Engineer: The binding site on our target, an endonuclease, holds a single cysteine, set in a helix lined with lysines.

The target sequence is: MKIKTKKITREGNFFRLEGSSELFDSPSEAIQAFKNTEKAKLKSKAKDGRRFWSHDLQMPFRSYWEIDIAELMTNEGIAWEYEPRRVYFRAEQESYLPDFYLPQYNCFIEVKGYFDMRSKKRCKLFKKYYGSKHGFFLIMEDELKLLRENPKLLYTYLEIAEKERERVEKQIQNRG

The starting minibinder, 64 residues long, is: MTEEDDQMFDNLKAFISGQMKIFDKLAKEAKAAGDERGHRIAKFIEEQLAFLLAYVRLFRMEQD

Analyst: Every structure and binding effect I describe is computed, and none has been measured. Residues numbered above 100 are the target's, and the others I mention are the binder's.

Engineer: What does arginine 60 to glutamate do, in the binder's second helix?

Analyst: It is expected to enhance affinity greatly. Arg60 sits near the target's Lys124, positive against positive, whereas Glu60 forms a salt bridge with Lys120. Trading repulsion for attraction probably explains the gain, although contacts also shift elsewhere. This mutant becomes the best design so far, and we build on it.

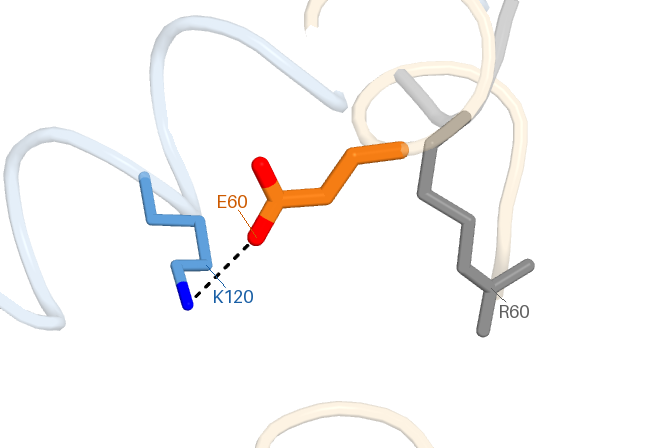
Arginine 60 to glutamate, with the old side chain in gray, the new one in orange and the target's Lys120 in blue. The close-ups each come from a single predicted structure, whose polar contacts are dashed; a bond that most other predictions lack is treated as absent in the text.

Engineer: And glutamate 62 to serine, on the same helix?

Analyst: That is predicted to be neutral. Glu62 pairs with the target's Arg167 but lies near the negative Glu164. Ser62 gives up both the attraction and the repulsion, and hydrogen bonds to Lys127 and Glu164. These changes may cancel out. Glu62 stays.

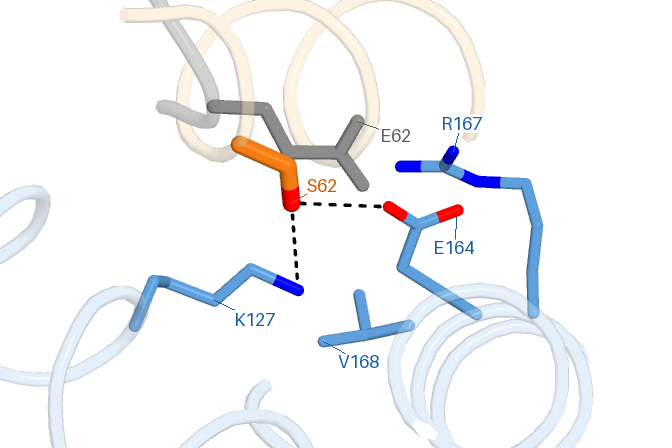
Glutamate 62 to serine, with the target's Lys127, Glu164, Arg167 and Val168.

Engineer: What about alanine 50 to serine, further back along that helix?

Analyst: The calculation favors it. Ala50 only grazes the target's Leu146 and Tyr157, while Ser50 rests against Tyr157 and hydrogen bonds to it. The hydroxyl seems to add a polar partner with little extra bulk. A new salt bridge from the binder's Lys21 to Asp142 may also help. Ser50 is carried forward with Glu60.

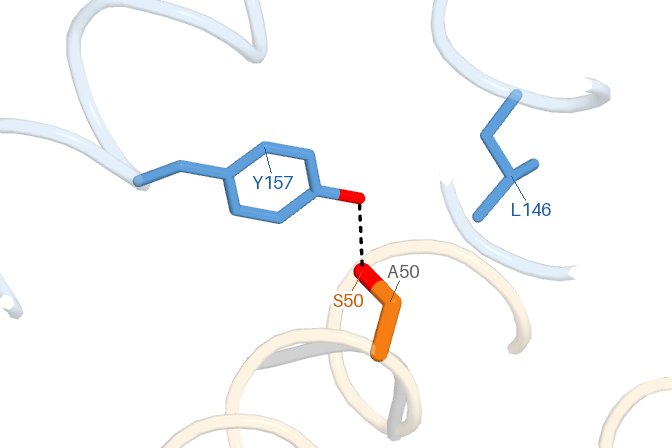
Alanine 50 to serine, beside the target's Leu146 and Tyr157.

Engineer: How does tyrosine 55 to alanine fare?

Analyst: It is expected to reduce affinity. Tyr55, also in the second helix, lies against the target's Ile160 and Glu164, and Ala55 keeps no lasting contact. A methyl group is presumably too short to cover that surface, so we keep the tyrosine.

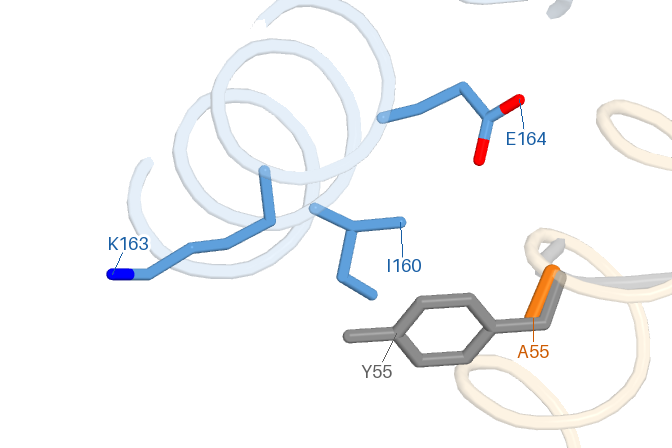
Tyrosine 55 to alanine, with the target's Ile160, Lys163 and Glu164.

Engineer: In the first helix, what comes of serine 17 to proline?

Analyst: The prediction is neutral. Ser17 hydrogen bonds to the target's Asp142, which Pro17 hardly reaches, and the Lys21 salt bridge goes too. Proline also tends to strain helices, so the local changes don't explain this tolerance, though Phe59 and Glu62 pick up some packing far away. Ser17 remains.

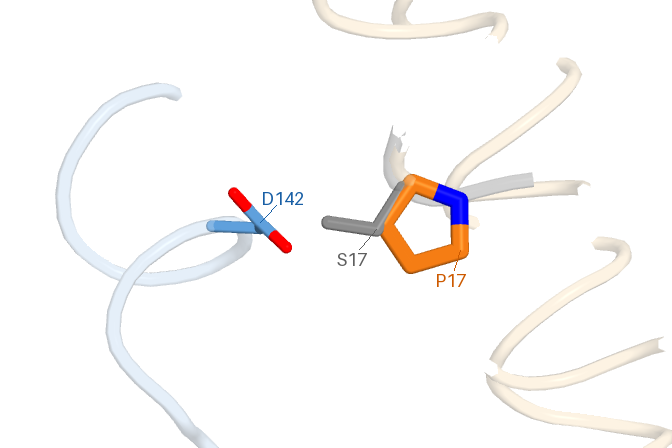
Serine 17 to proline, near the target's Asp142.

Engineer: Suppose we change serine 50 to valine.

Analyst: That mutant is strongly disfavored by the calculation. Val50 leans on the target's Glu143 and Leu146 in place of Tyr157, and it has no hydroxyl for the hydrogen bond. The binder's Lys21, Glu47 and Ala54 lose contacts as well, suggesting that a branched side chain here nudges the binder out of position. Ser50 is retained.

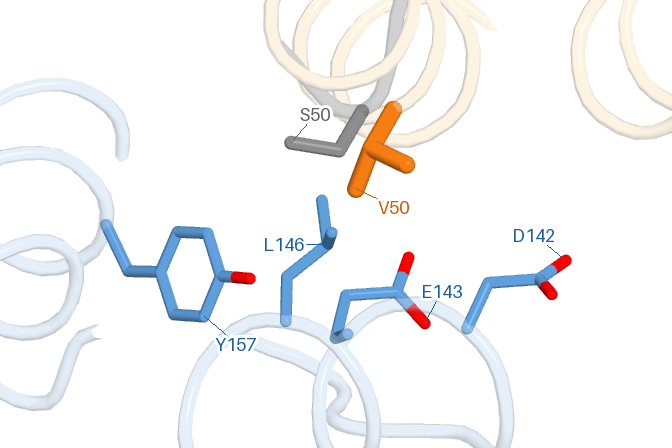
Serine 50 to valine, with the target's Asp142, Glu143, Leu146 and Tyr157.

Engineer: What about methionine 61 to glycine, near the end of the second helix?

Analyst: It is predicted to be highly deleterious. Met61 reaches into a largely nonpolar pocket formed by the target's Cys123, Lys127, Phe136 and Leu138. Gly61 merely brushes Lys124 and Lys127. The likely cost is an empty pocket, perhaps with a looser helix, and the swap is dropped.

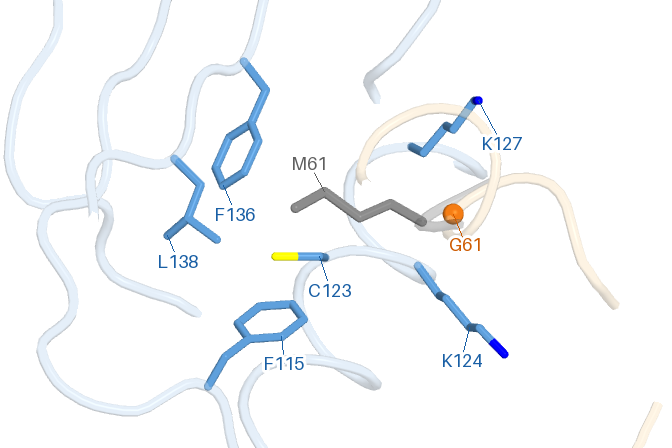
Methionine 61 to glycine, with target residues including Cys123, Lys127, Phe136 and Leu138.

Engineer: And glutamate 60 to leucine?

Analyst: The calculation disfavors it. The salt bridge to the target's Lys120 disappears, and Leu60 makes only glancing contact with Lys124. Leucine apparently offers little in exchange for the lost charge pair, so Glu60 stays.

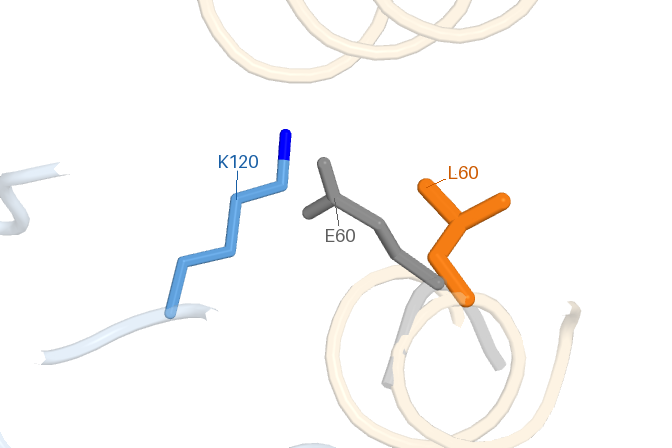
Glutamate 60 to leucine, beside the target's Lys120.

Engineer: What does glutamine 63 to aspartate do, in the binder's tail?

Analyst: Affinity is expected to stay about the same. Gln63 skims the target's Lys124, while Asp63 forms a salt bridge with Lys128. A charge pair on a loop at the chain's end may be worth little, since water competes for both partners. We keep Gln63.

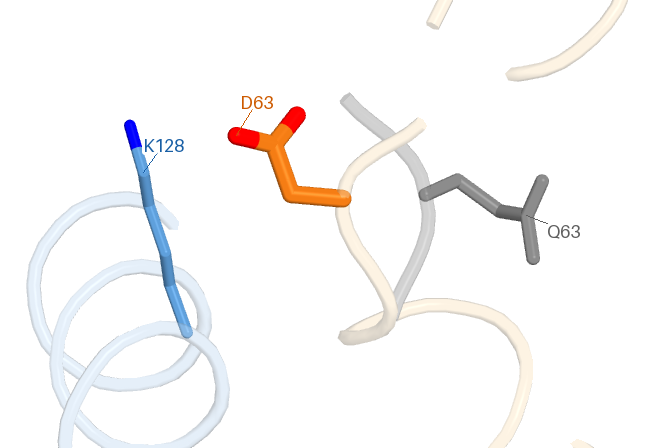
Glutamine 63 to aspartate, with the target's Lys128.

Engineer: How about tyrosine 55 to histidine?

Analyst: This swap is predicted to be neutral. His55 loses the packing against the target's Glu164 but still covers Ile160. Taken with the alanine mutant, that suggests a ring reaching Ile160 is what counts. The best design so far is unchanged.

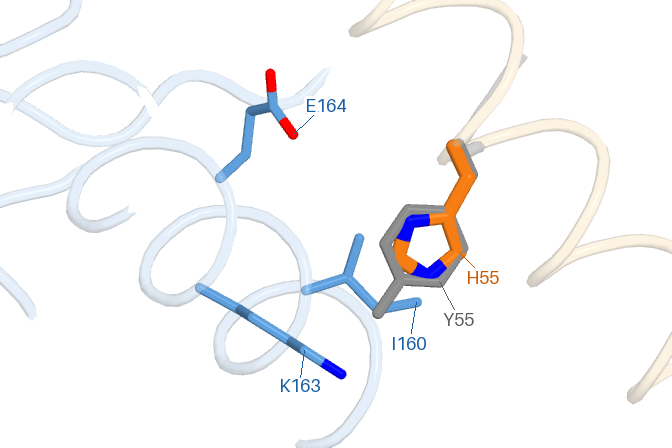
Tyrosine 55 to histidine, with the target's Ile160, Lys163 and Glu164.

Engineer: At the tip of the tail, what about aspartate 64 to tryptophan?

Analyst: It is predicted to be deleterious. Asp64 scarcely meets the target's Lys124, and Trp64 settles against it, so the contacts don't explain the loss. Removing a negative charge near the lysine-rich helix is one possible cause. Asp64 stays.

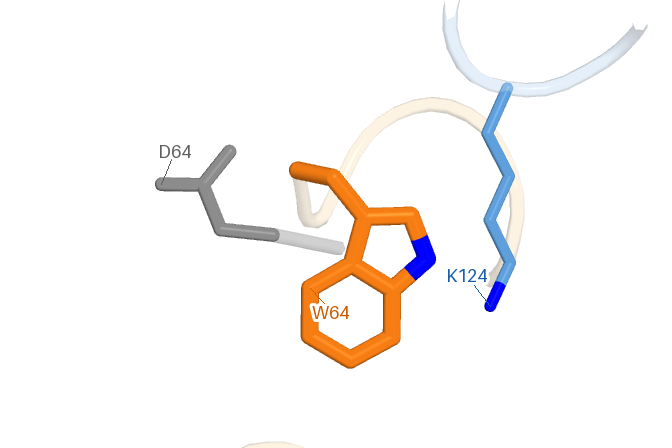
Aspartate 64 to tryptophan, next to the target's Lys124.

Engineer: What happens with methionine 61 to glutamate?

Analyst: That is expected to reduce affinity sharply. Glu61 loses the target's Phe136 and Leu138 and only grazes Cys123, Lys124 and Lys127. Despite the nearby lysines, it forms no salt bridge. A carboxylate is costly to strip of water, which probably keeps it out of the pocket. The swap is set aside.

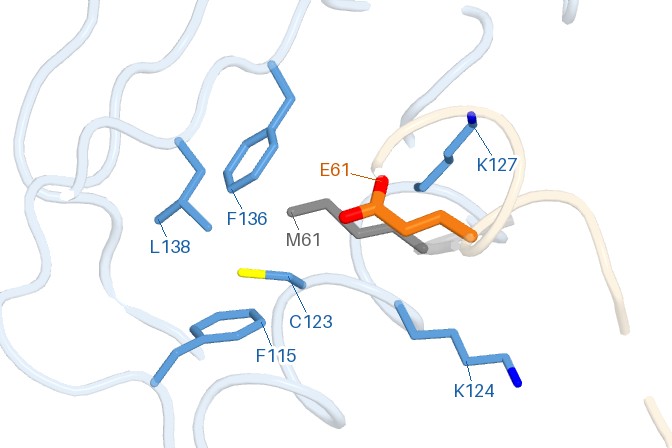
Methionine 61 to glutamate, with target residues including Cys123, Lys124, Lys127 and Phe136.

Engineer: And arginine 57 to lysine, one helical turn earlier?

Analyst: The calculation has no real preference. Both side chains form a salt bridge with the target's Glu143, although lysine lacks arginine's contact with Met140. The positive charge appears to be the useful part. Arg57 remains.

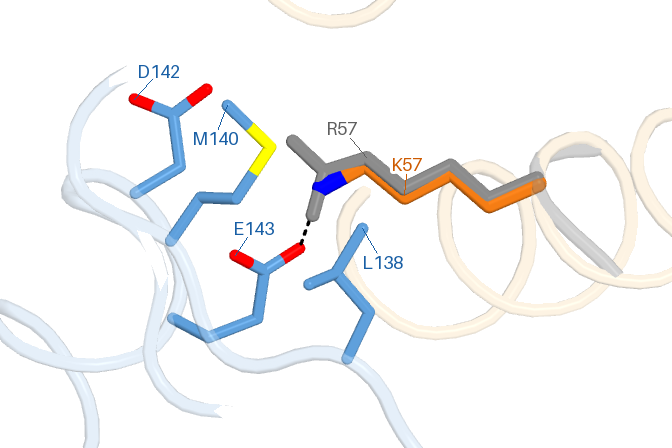
Arginine 57 to lysine, with the target's Leu138, Met140, Asp142 and Glu143.

Engineer: How does methionine 61 to valine come out?

Analyst: It is heavily disfavored by the calculation. Val61 touches the target's Phe115, Cys123 and Lys124, but gives up Lys127, Phe136 and Leu138. Being nonpolar seems insufficient: valine is probably too short, and its branching next to the backbone suits helices poorly. We don't keep it.

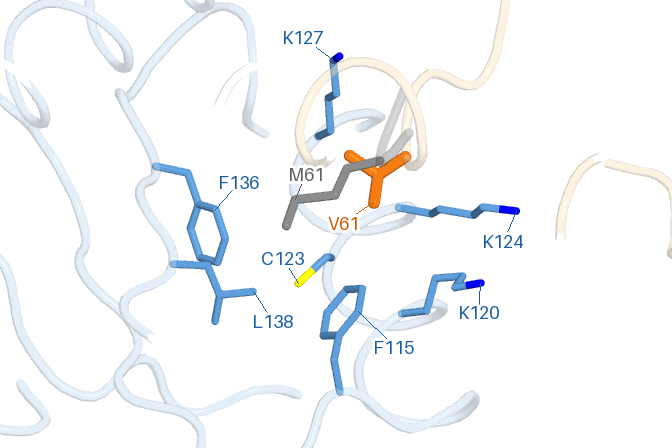
Methionine 61 to valine, with target residues including Phe115, Cys123, Lys124 and Phe136.

Engineer: What about glutamate 47 to tyrosine, in the second helix?

Analyst: No real change in affinity is expected. Glu47 hydrogen bonds to the target's Asn150 and lies against Leu153. Tyr47 keeps Leu153 and trades the hydrogen bond for contact with Leu146, apparently an even exchange. Glu47 stays.

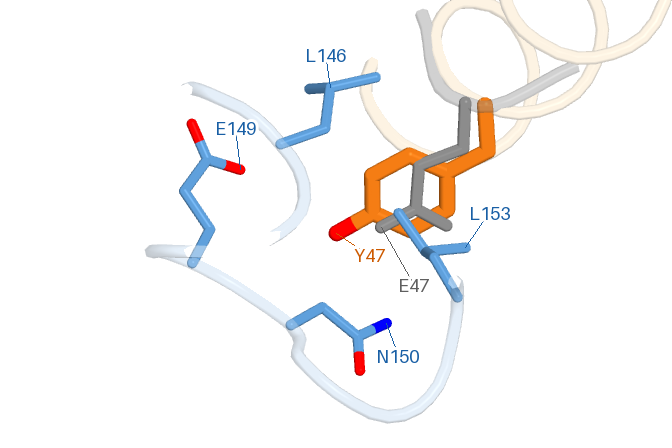
Glutamate 47 to tyrosine, with the target's Leu146, Glu149, Asn150 and Leu153.

Engineer: And glutamate 60 to tyrosine?

Analyst: It is predicted to be neutral. Tyr60 forfeits the salt bridge but spreads against the target's Phe115, Lys120 and Lys124. Aromatic rings sit well alongside lysines, and this packing may compensate in a way that leucine cannot. We continue with Glu60.

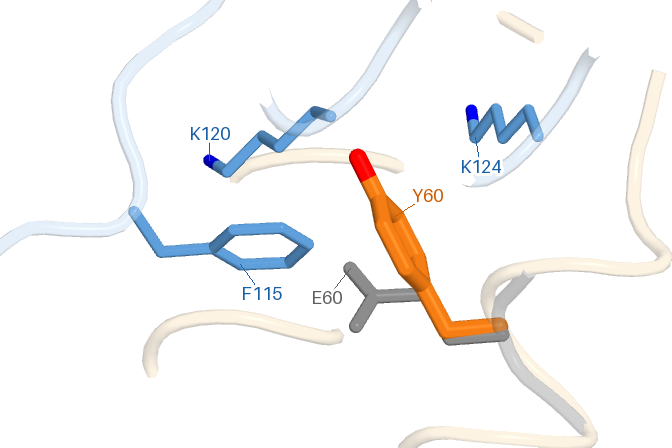
Glutamate 60 to tyrosine, with the target's Phe115, Lys120 and Lys124.

Engineer: What does methionine 61 to leucine do?

Analyst: That swap is predicted to be beneficial. Leu61 keeps methionine's contacts with the target's Cys123, Lys127 and Phe136, loses Leu138, and adds Phe115 and Lys124. Leucine is longer than valine and comfortable in a helix, so it plausibly fills the pocket's width while still reaching Phe136. A close approach of like charges, the binder's Lys13 and the target's Lys120, also disappears. Leu61 is carried forward.

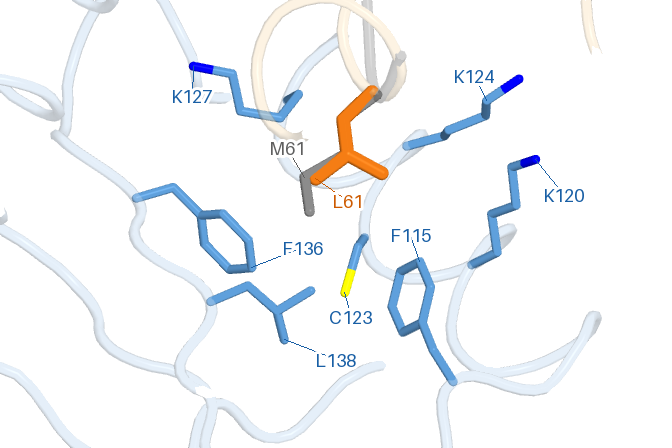
Methionine 61 to leucine, with target residues including Phe115, Cys123, Lys124, Lys127 and Phe136.

Engineer: Which design ranks highest overall?

Analyst: The one combining arginine 60 to glutamate, alanine 50 to serine and methionine 61 to leucine. The calculation strongly favors it over the start, and its interface is modelled with confidence.

Its sequence is: MTEEDDQMFDNLKAFISGQMKIFDKLAKEAKAAGDERGHRIAKFIEEQLSFLLAYVRLFELEQD

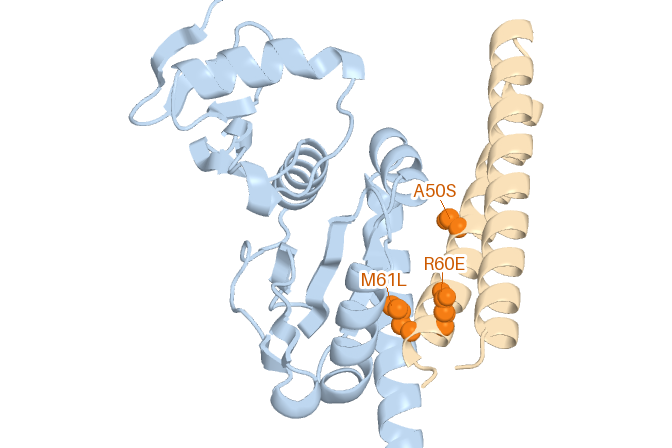
The whole final complex, with the target in pale blue, the binder in pale orange and the side chains that differ from the start as orange spheres.

Engineer: So what does this target want from a binder?

Analyst: The predictions favor an interface carried mainly by the binder's second helix. Position 61 needs a nonpolar side chain that reaches the target's Phe136, with leucine ahead of methionine. Position 60 faces lysines and does best with glutamate or tyrosine. Position 50 suits a small hydroxyl aimed at Tyr157, position 55 a ring over Ile160, and position 57 a positive charge for Glu143. The binder's Phe51 and Leu58 also pack into the modelled interface, though no swap tests them.

The calculation disfavors glycine, glutamate or valine at 61, arginine or leucine at 60, valine at 50, alanine at 55 and tryptophan at 64. It is indifferent to the swaps at 17, 47, 62 and 63, so a new contact alone is no reason to expect higher affinity.